User: The target is an ester cyclase from Archangiaceae.

Target sequence: MDTKQAREFYLDYLNTIYVERKVDQLDRFFAREIIAHPIVPGVAPGLQGVQAIVQGWVDAFADLRFTVDGFIYEKDMIAPRITMSGTQIGTFLGIPASGRRFEIVDQPHYQLRDGKVVEIWDNPDMLTMLRQLGALPTPGPSA

Starting minibinder: SDAAFAAYFFQVVKNVLAEVNAAEAASSSSSSELLEELLKELREILATLIRRTKNNEPISDEEKKELMERVRRIFEEFLNQ

Predicted complex (target, then binder):
Amino acid sequence: MDTKQAREFYLDYLNTIYVERKVDQLDRFFAREIIAHPIVPGVAPGLQGVQAIVQGWVDAFADLRFTVDGFIYEKDMIAPRITMSGTQIGTFLGIPASGRRFEIVDQPHYQLRDGKVVEIWDNPDMLTMLRQLGALPTPGPSA
Amino acid sequence: SDAAFAAYFFQVVKNVLAEVNAAEAASSSSSSELLEELLKELREILATLIRRTKNNEPISDEEKKELMERVRRIFEEFLNQ
Repeated sequence: MDTKQAREFYLDYLNTIYVERKVDQLDRFFAREIIAHPIVPGVAPGLQGVQAIVQGWVDAFADLRFTVDGFIYEKDMIAPRITMSGTQIGTFLGIPASGRRFEIVDQPHYQLRDGKVVEIWDNPDMLTMLRQLGALPTPGPSA
Repeated sequence: SDAAFAAYFFQVVKNVLAEVNAAEAASSSSSSELLEELLKELREILATLIRRTKNNEPISDEEKKELMERVRRIFEEFLNQ
């Protein structure tokens, strides 16, 4: 897969799964035995665990949108810089629907093998997101 | 969902803990006492999460809300110190 093909694959994944909300098609992009980092207790291994996480996002947010602000591809590793946004219409992390919009930057890494993602590293900016949703306080003038 | 909570709430608590811990290390002795109390509470939250997961004990939607509110309160106290 060359860089242009890798970018098309990544955009197709984002659009299909998050924008069109077709979470049941995740196996078109991710291998069944995918390893997702960080590895945390309480998330099933493999595709099942990743699909449950993705479903949580899709259920909680309307109008999920992505801008690819930078794109590095080398040795079958996709490493974009993206801006992700959405409107909270459902419960997320125990936080009731706020109706508020979030917009955060993320820099995930995806290892490809045989045309599918076999390993992912992702650590979205959760504190910024939660502040924007009103779930965590923002620093005030006196802080 | 339970999976999204497991994936991200732990990260949220760790990130708040890291900010409080950094402030405690740089602080005066009176600020240090408050910050130590906040660190203790954050560590208790993490221990609860680890224990529930180890024992395959699901966290109810009401418990998730309560845990998030505890983190919110801790962070508010931290920012106002």

Advisor: The structures and outcomes discussed here all come from a prediction model, so real binding may differ.

User: The first trial is R72->I in the binder's third helix. R72 hydrogen-bonds to the backbone of target G134 and A135 and rests against A135 and L136. What happens?

Advisor: The change is predicted to impair binding. I72 keeps only target L136. Its side chain cannot donate hydrogen bonds, which probably loosens the hold on this loop.

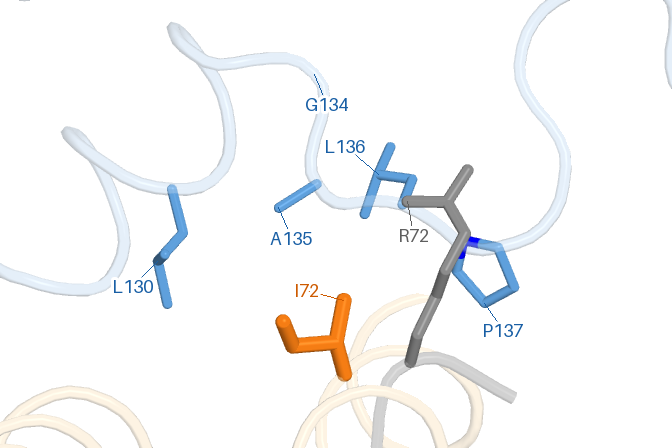
R72->I near target G134, A135 and L136, with the old side chain gray, the new one orange and target residues blue. These views use one predicted model apiece and draw its polar contacts as dashes; the text counts only contacts that most of the models share.

User: What about F75->Y, in the same helix? F75 lies against target R131 and P137.

Advisor: It ranks higher and becomes the best design so far. Y75 hydrogen-bonds to target R131 and touches L136 and P137. The hydroxyl likely adds a polar anchor while the ring preserves the packing.

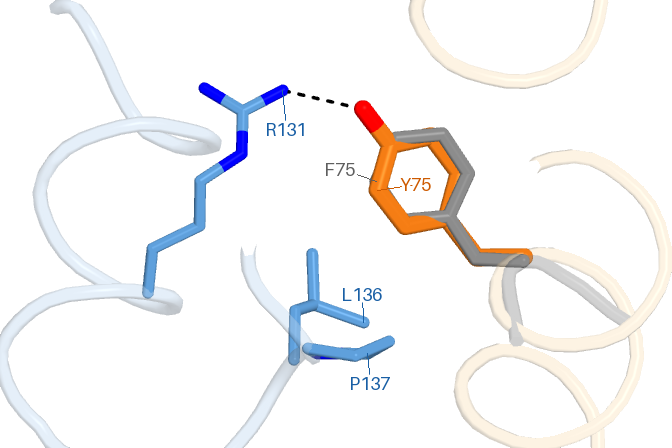
F75->Y with target R131, L136 and P137.

User: In the first helix, Q11 hydrogen-bonds to target N123. How does Q11->M do?

Advisor: The ranking hardly moves, so Q11 stays. Methionine trades that bond for packing against target P38, N123, P124 and M126, and the gain may simply offset the loss.

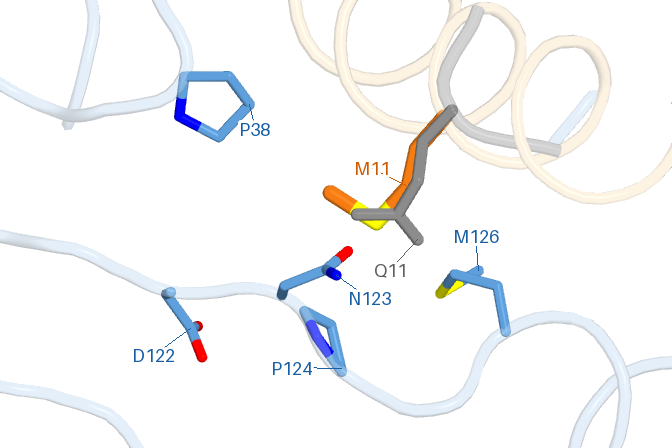
Q11->M with target P38, N123, P124 and M126.

User: Next is A3->V/F9->W. A3 touches target A52 and I53, while F9 has no steady contact.

Advisor: The pair is computed to be strongly unfavorable. V3 shifts to target V43, and W9 reaches I95, L130 and the backbone of L93. Binder A6, A7 and Y8 all lose contacts, so added bulk may displace the first helix, though neither change is tested alone.

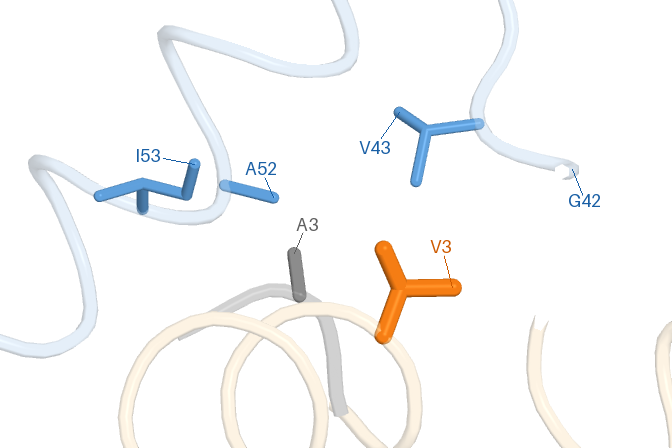
A3->V with target V43, A52 and I53.

User: E19 forms a salt bridge with target R131. Does reversing the charge with E19->K matter?

Advisor: Predicted binding is essentially unchanged, and E19 stays. K19 leans on target L127 instead, which suggests the salt bridge contributes little.

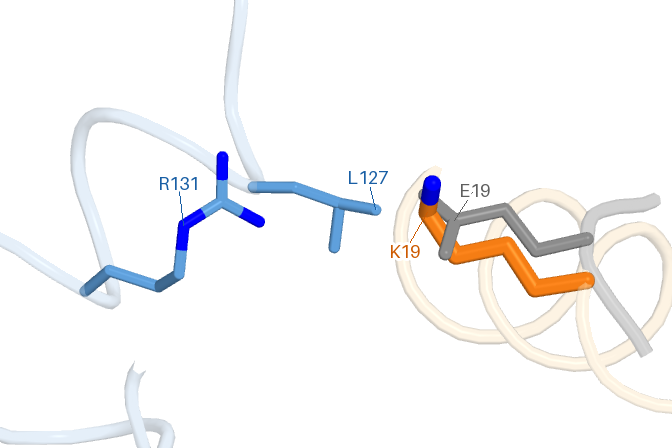
E19->K with target L127 and R131.

User: And V16->R/E19->Y? V16 touches target L127, and E19 has that same salt bridge.

Advisor: This ranks far lower. The model cannot place the binder with confidence, so there are no reliable new contacts. A long, charged arginine may suit the leucine poorly, but the tyrosine could also be responsible.

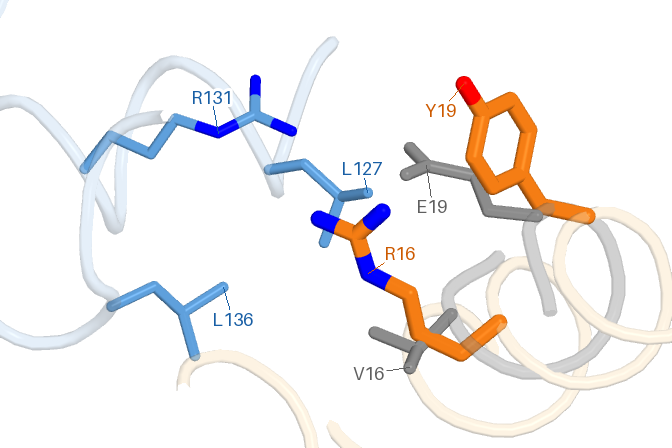
V16->R/E19->Y laid onto the earlier design's pose, with target L127, R131 and L136.

User: E76, in the third helix, only grazes target P137. What does E76->P do?

Advisor: It is predicted to impair binding severely. P76 grazes the same residue, so its contacts explain little. Proline lacks the backbone NH used in helical hydrogen bonding and may distort the segment carrying binder Y75 and L79.

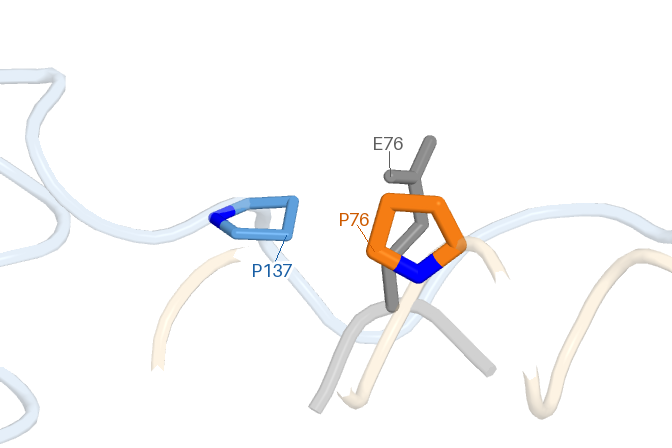
E76->P beside target P137.

User: N15, in the first helix, rests on target L127. How about N15->F?

Advisor: The design ranks much lower. F15 still touches target L127, but binder V16 loses that contact and E19 loses its salt bridge. The ring probably crowds its neighbors away from the target.

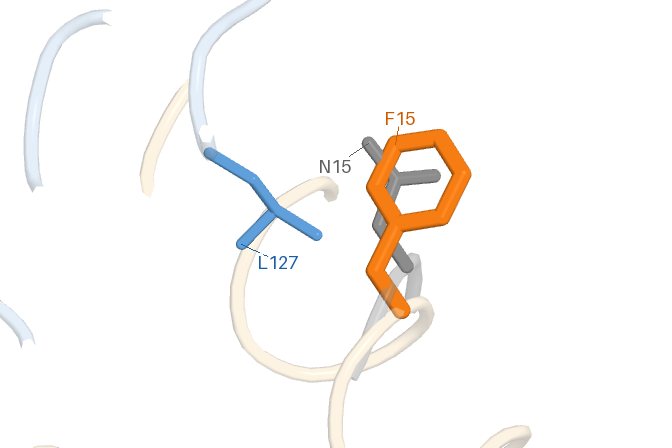
N15->F beside target L127.

User: M68, in the third helix, sits against target L93, I95 and L130. What comes of M68->I?

Advisor: That is computed to be highly unfavorable. I68 keeps only target I95, and several first-helix contacts disappear. A shorter, branched side chain apparently cannot span this hydrophobic patch as methionine does.

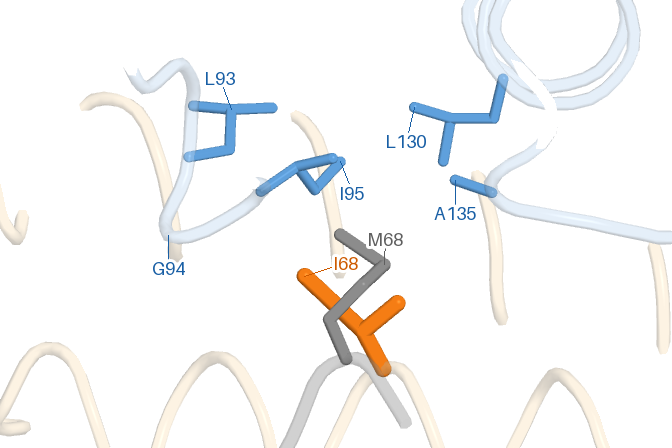
M68->I with target L93, I95 and L130.

User: Now Q11->R/K65->E. Q11 hydrogen-bonds to target N123, and K65 just brushes G94.

Advisor: The ranking is about level, and neither is kept. R11 preserves the bond and adds target P38, while E65 stays at the fringe, near G94 and P96. The interface seems to change too little to matter.

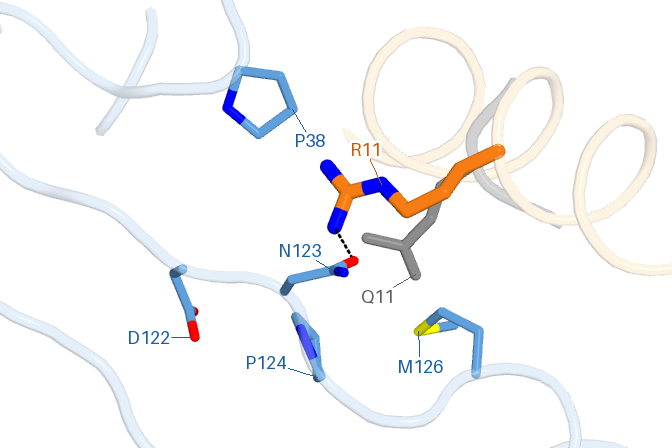
Q11->R with target P38 and N123.

User: What about A7->V/N15->Q? A7 touches target I53, and N15 touches L127.

Advisor: Together they are predicted to improve binding, and both join Y75 in the best design so far. V7 covers target V43 as well as I53. Q15 hydrogen-bonds to target N123 and the backbone of P124, M126 and L127, while packing against the latter two. Glutamine's extra carbon plausibly brings its amide within reach, although valine may share the credit.

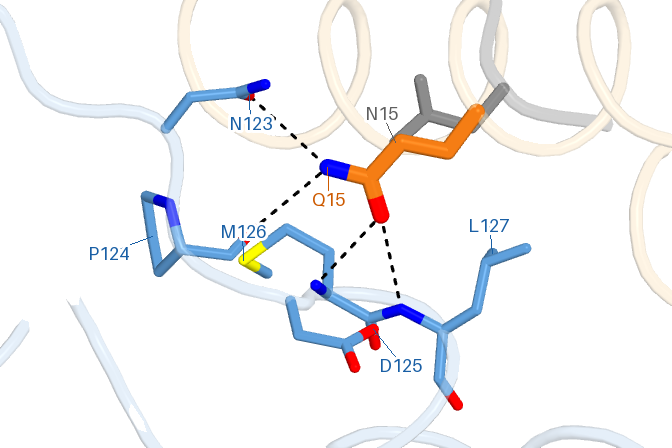
N15->Q with target N123, P124, M126 and L127.

User: Then comes F5->L/Q11->R. F5 lies on target L93, and Q11 now rests on P38.

Advisor: This combination ranks far lower. L5 moves to target G56 and F92, while R11 meets N123, M126 and the backbone of P124, a bond that binder Q15 loses. Arginine was tolerated earlier, which points toward the lost phenylalanine, but R11 could also compete with the new Q15.

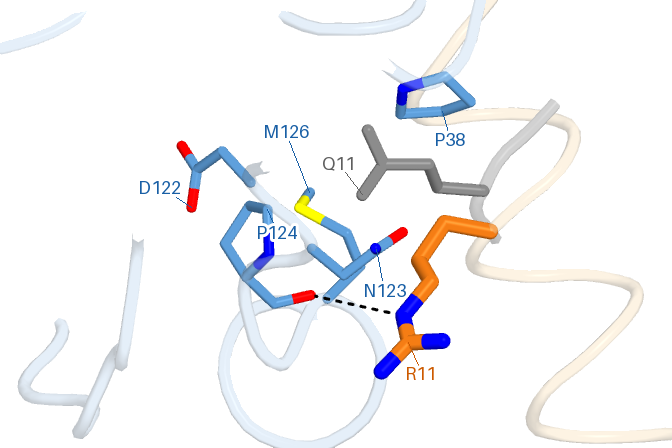
Q11->R with target P38, N123, P124 and M126.

User: How does M68->W/L79->S fare? M68 touches target L93, I95 and L130, and L79 touches P137 and P139.

Advisor: Binding is predicted to be greatly impaired. W68 keeps those partners and hydrogen-bonds to the backbone of target L93, but S79 scarcely reaches P139, and binder Q15 loses backbone bonds. Lost proline packing, tryptophan's bulk or both could be the cause.

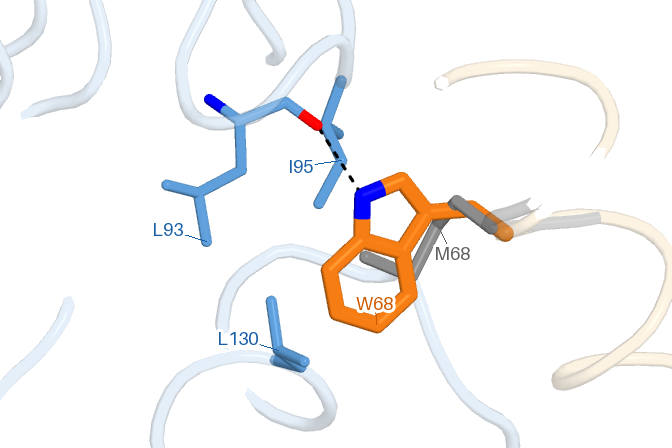
M68->W with target L93, I95 and L130.

User: Next is Y8->P/F10->V. Y8 contacts target I53, W57, L93, P124 and M126, with a hydrogen bond to W57. F10 touches target V40.

Advisor: The pair is computed to be favorable and is carried into the best design so far. P8 touches just target F92 and L93, and V10 keeps V40. Binder V7 gains target P38 and Q11 bonds to the backbone of D122, while M68 loses I95 and L130. With so much packing gone, the contacts do not readily explain the result. Smaller side chains may let the helix settle differently, but their separate effects are unknown.

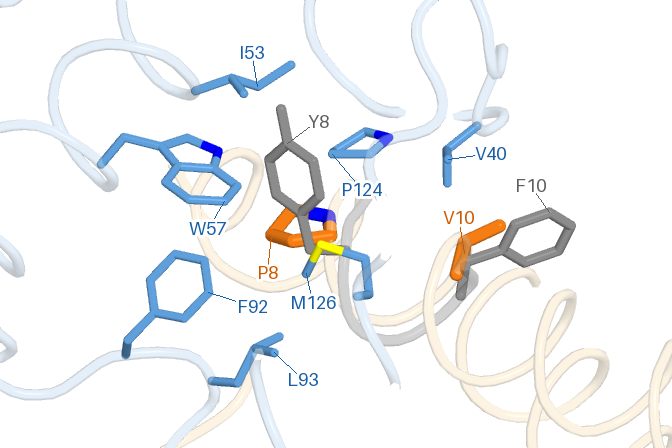
Y8->P/F10->V with target V40, I53, W57, F92, L93, P124 and M126.

User: And V7->I/K54->L? V7 touches target P38, V43 and I53, while K54, in the second helix, skims P41 and G42.

Advisor: Predicted binding stays much the same, so neither is adopted. I7 adds target V40, and L54 settles on P41. Valine may already cover this patch well enough.

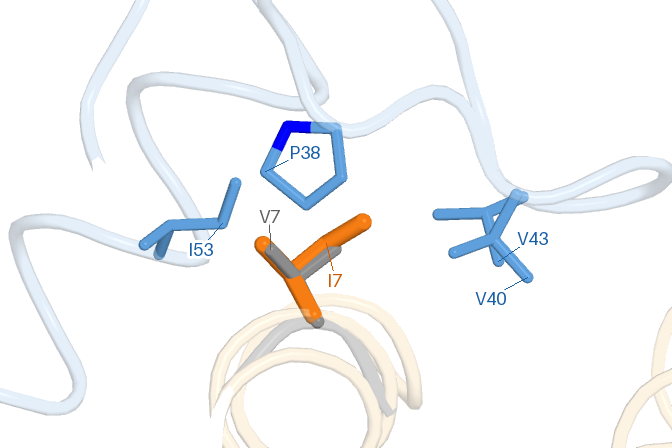
V7->I with target P38, V40, V43 and I53.

User: What about A4->V/Q15->H? A4 is at the edge of target A52, I53 and G56. Q15 bonds to target N123 and the backbone of P124, M126 and L127.

Advisor: It ranks lower. V4 touches target A52, and H15 keeps the bonds to N123 and P124 but not those to M126 and L127. A rigid ring probably matches this backbone less well than a flexible amide, though V4 may contribute.

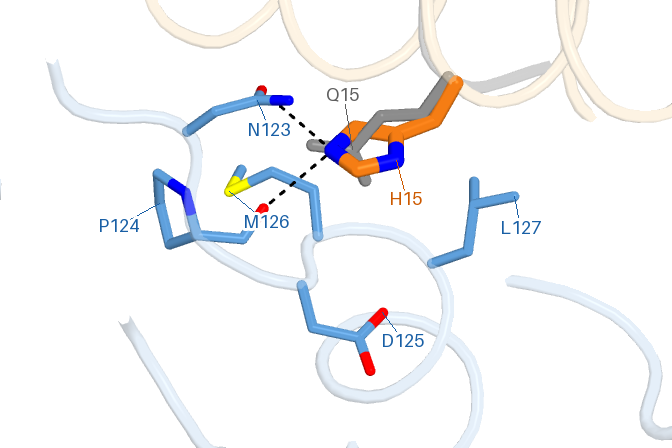
Q15->H with target N123, P124, M126 and L127.

User: How about Q11->M/T53->R? Q11 touches target P38 and bonds to the backbone of D122. T53, in the second helix, bonds to the backbone of target P41.

Advisor: There is no appreciable shift in rank, and neither is kept. M11 lies against target P38, P124 and M126, while R53 touches P41 and bonds to the backbone of G42. Binder V7 loses target P38 and V43, so gains and losses may cancel.

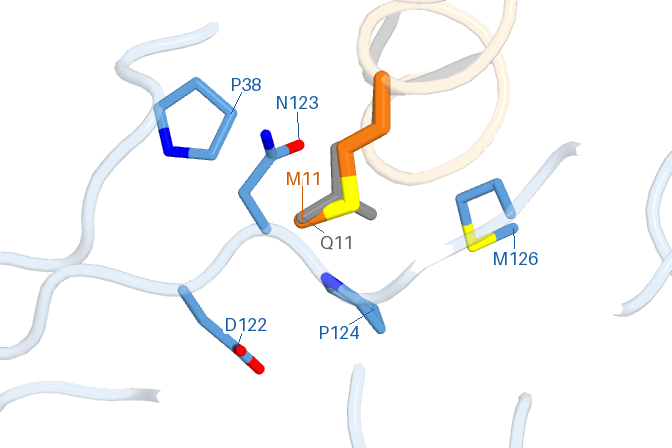
Q11->M with target P38, D122, P124 and M126.

User: Which design is best overall?

Advisor: The one carrying A7->V/Y8->P/F10->V/N15->Q/F75->Y. It ranks far higher than the start, and its interface is predicted with confidence.

Final sequence: SDAAFAVPFVQVVKQVLAEVNAAEAASSSSSSELLEELLKELREILATLIRRTKNNEPISDEEKKELMERVRRIYEEFLNQ

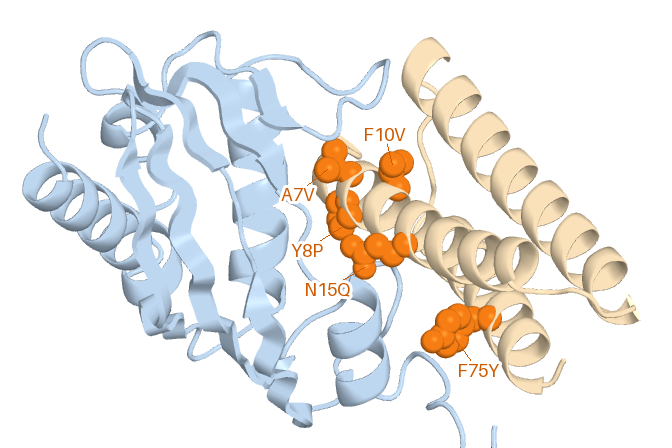
The final complex, with the target pale blue, the binder pale orange and side chains that differ from the start as orange spheres.

User: So what does this target want from a binder?

Advisor: The predictions favor hydrophobic packing from the first and third helices, with well-placed hydrogen bonds. In the first helix, that means compact side chains at 7, 8 and 10, facing target P38, V40, V43, I53, F92 and L93. Glutamine at 15 suits the target's N123 to L127 stretch, with binder V12 and V16 against M126, L127 and L130. The changes at 7, 8, 10 and 15 ranked higher as pairs, so their individual worth is uncertain.

In the third helix, the predictions favor methionine at 68 against target L93, arginine over isoleucine at 72 beside L136, and tyrosine at 75 to bond with R131. Binder F5 and L79 also look worth keeping, though each was replaced only alongside another change. Position 11 tolerates methionine, and 19 tolerates a charge reversal.

The predictions argue against rings at 15, isoleucine at 68 and proline at 76, and suggest caution with added bulk at 3, 9, 16 and 68.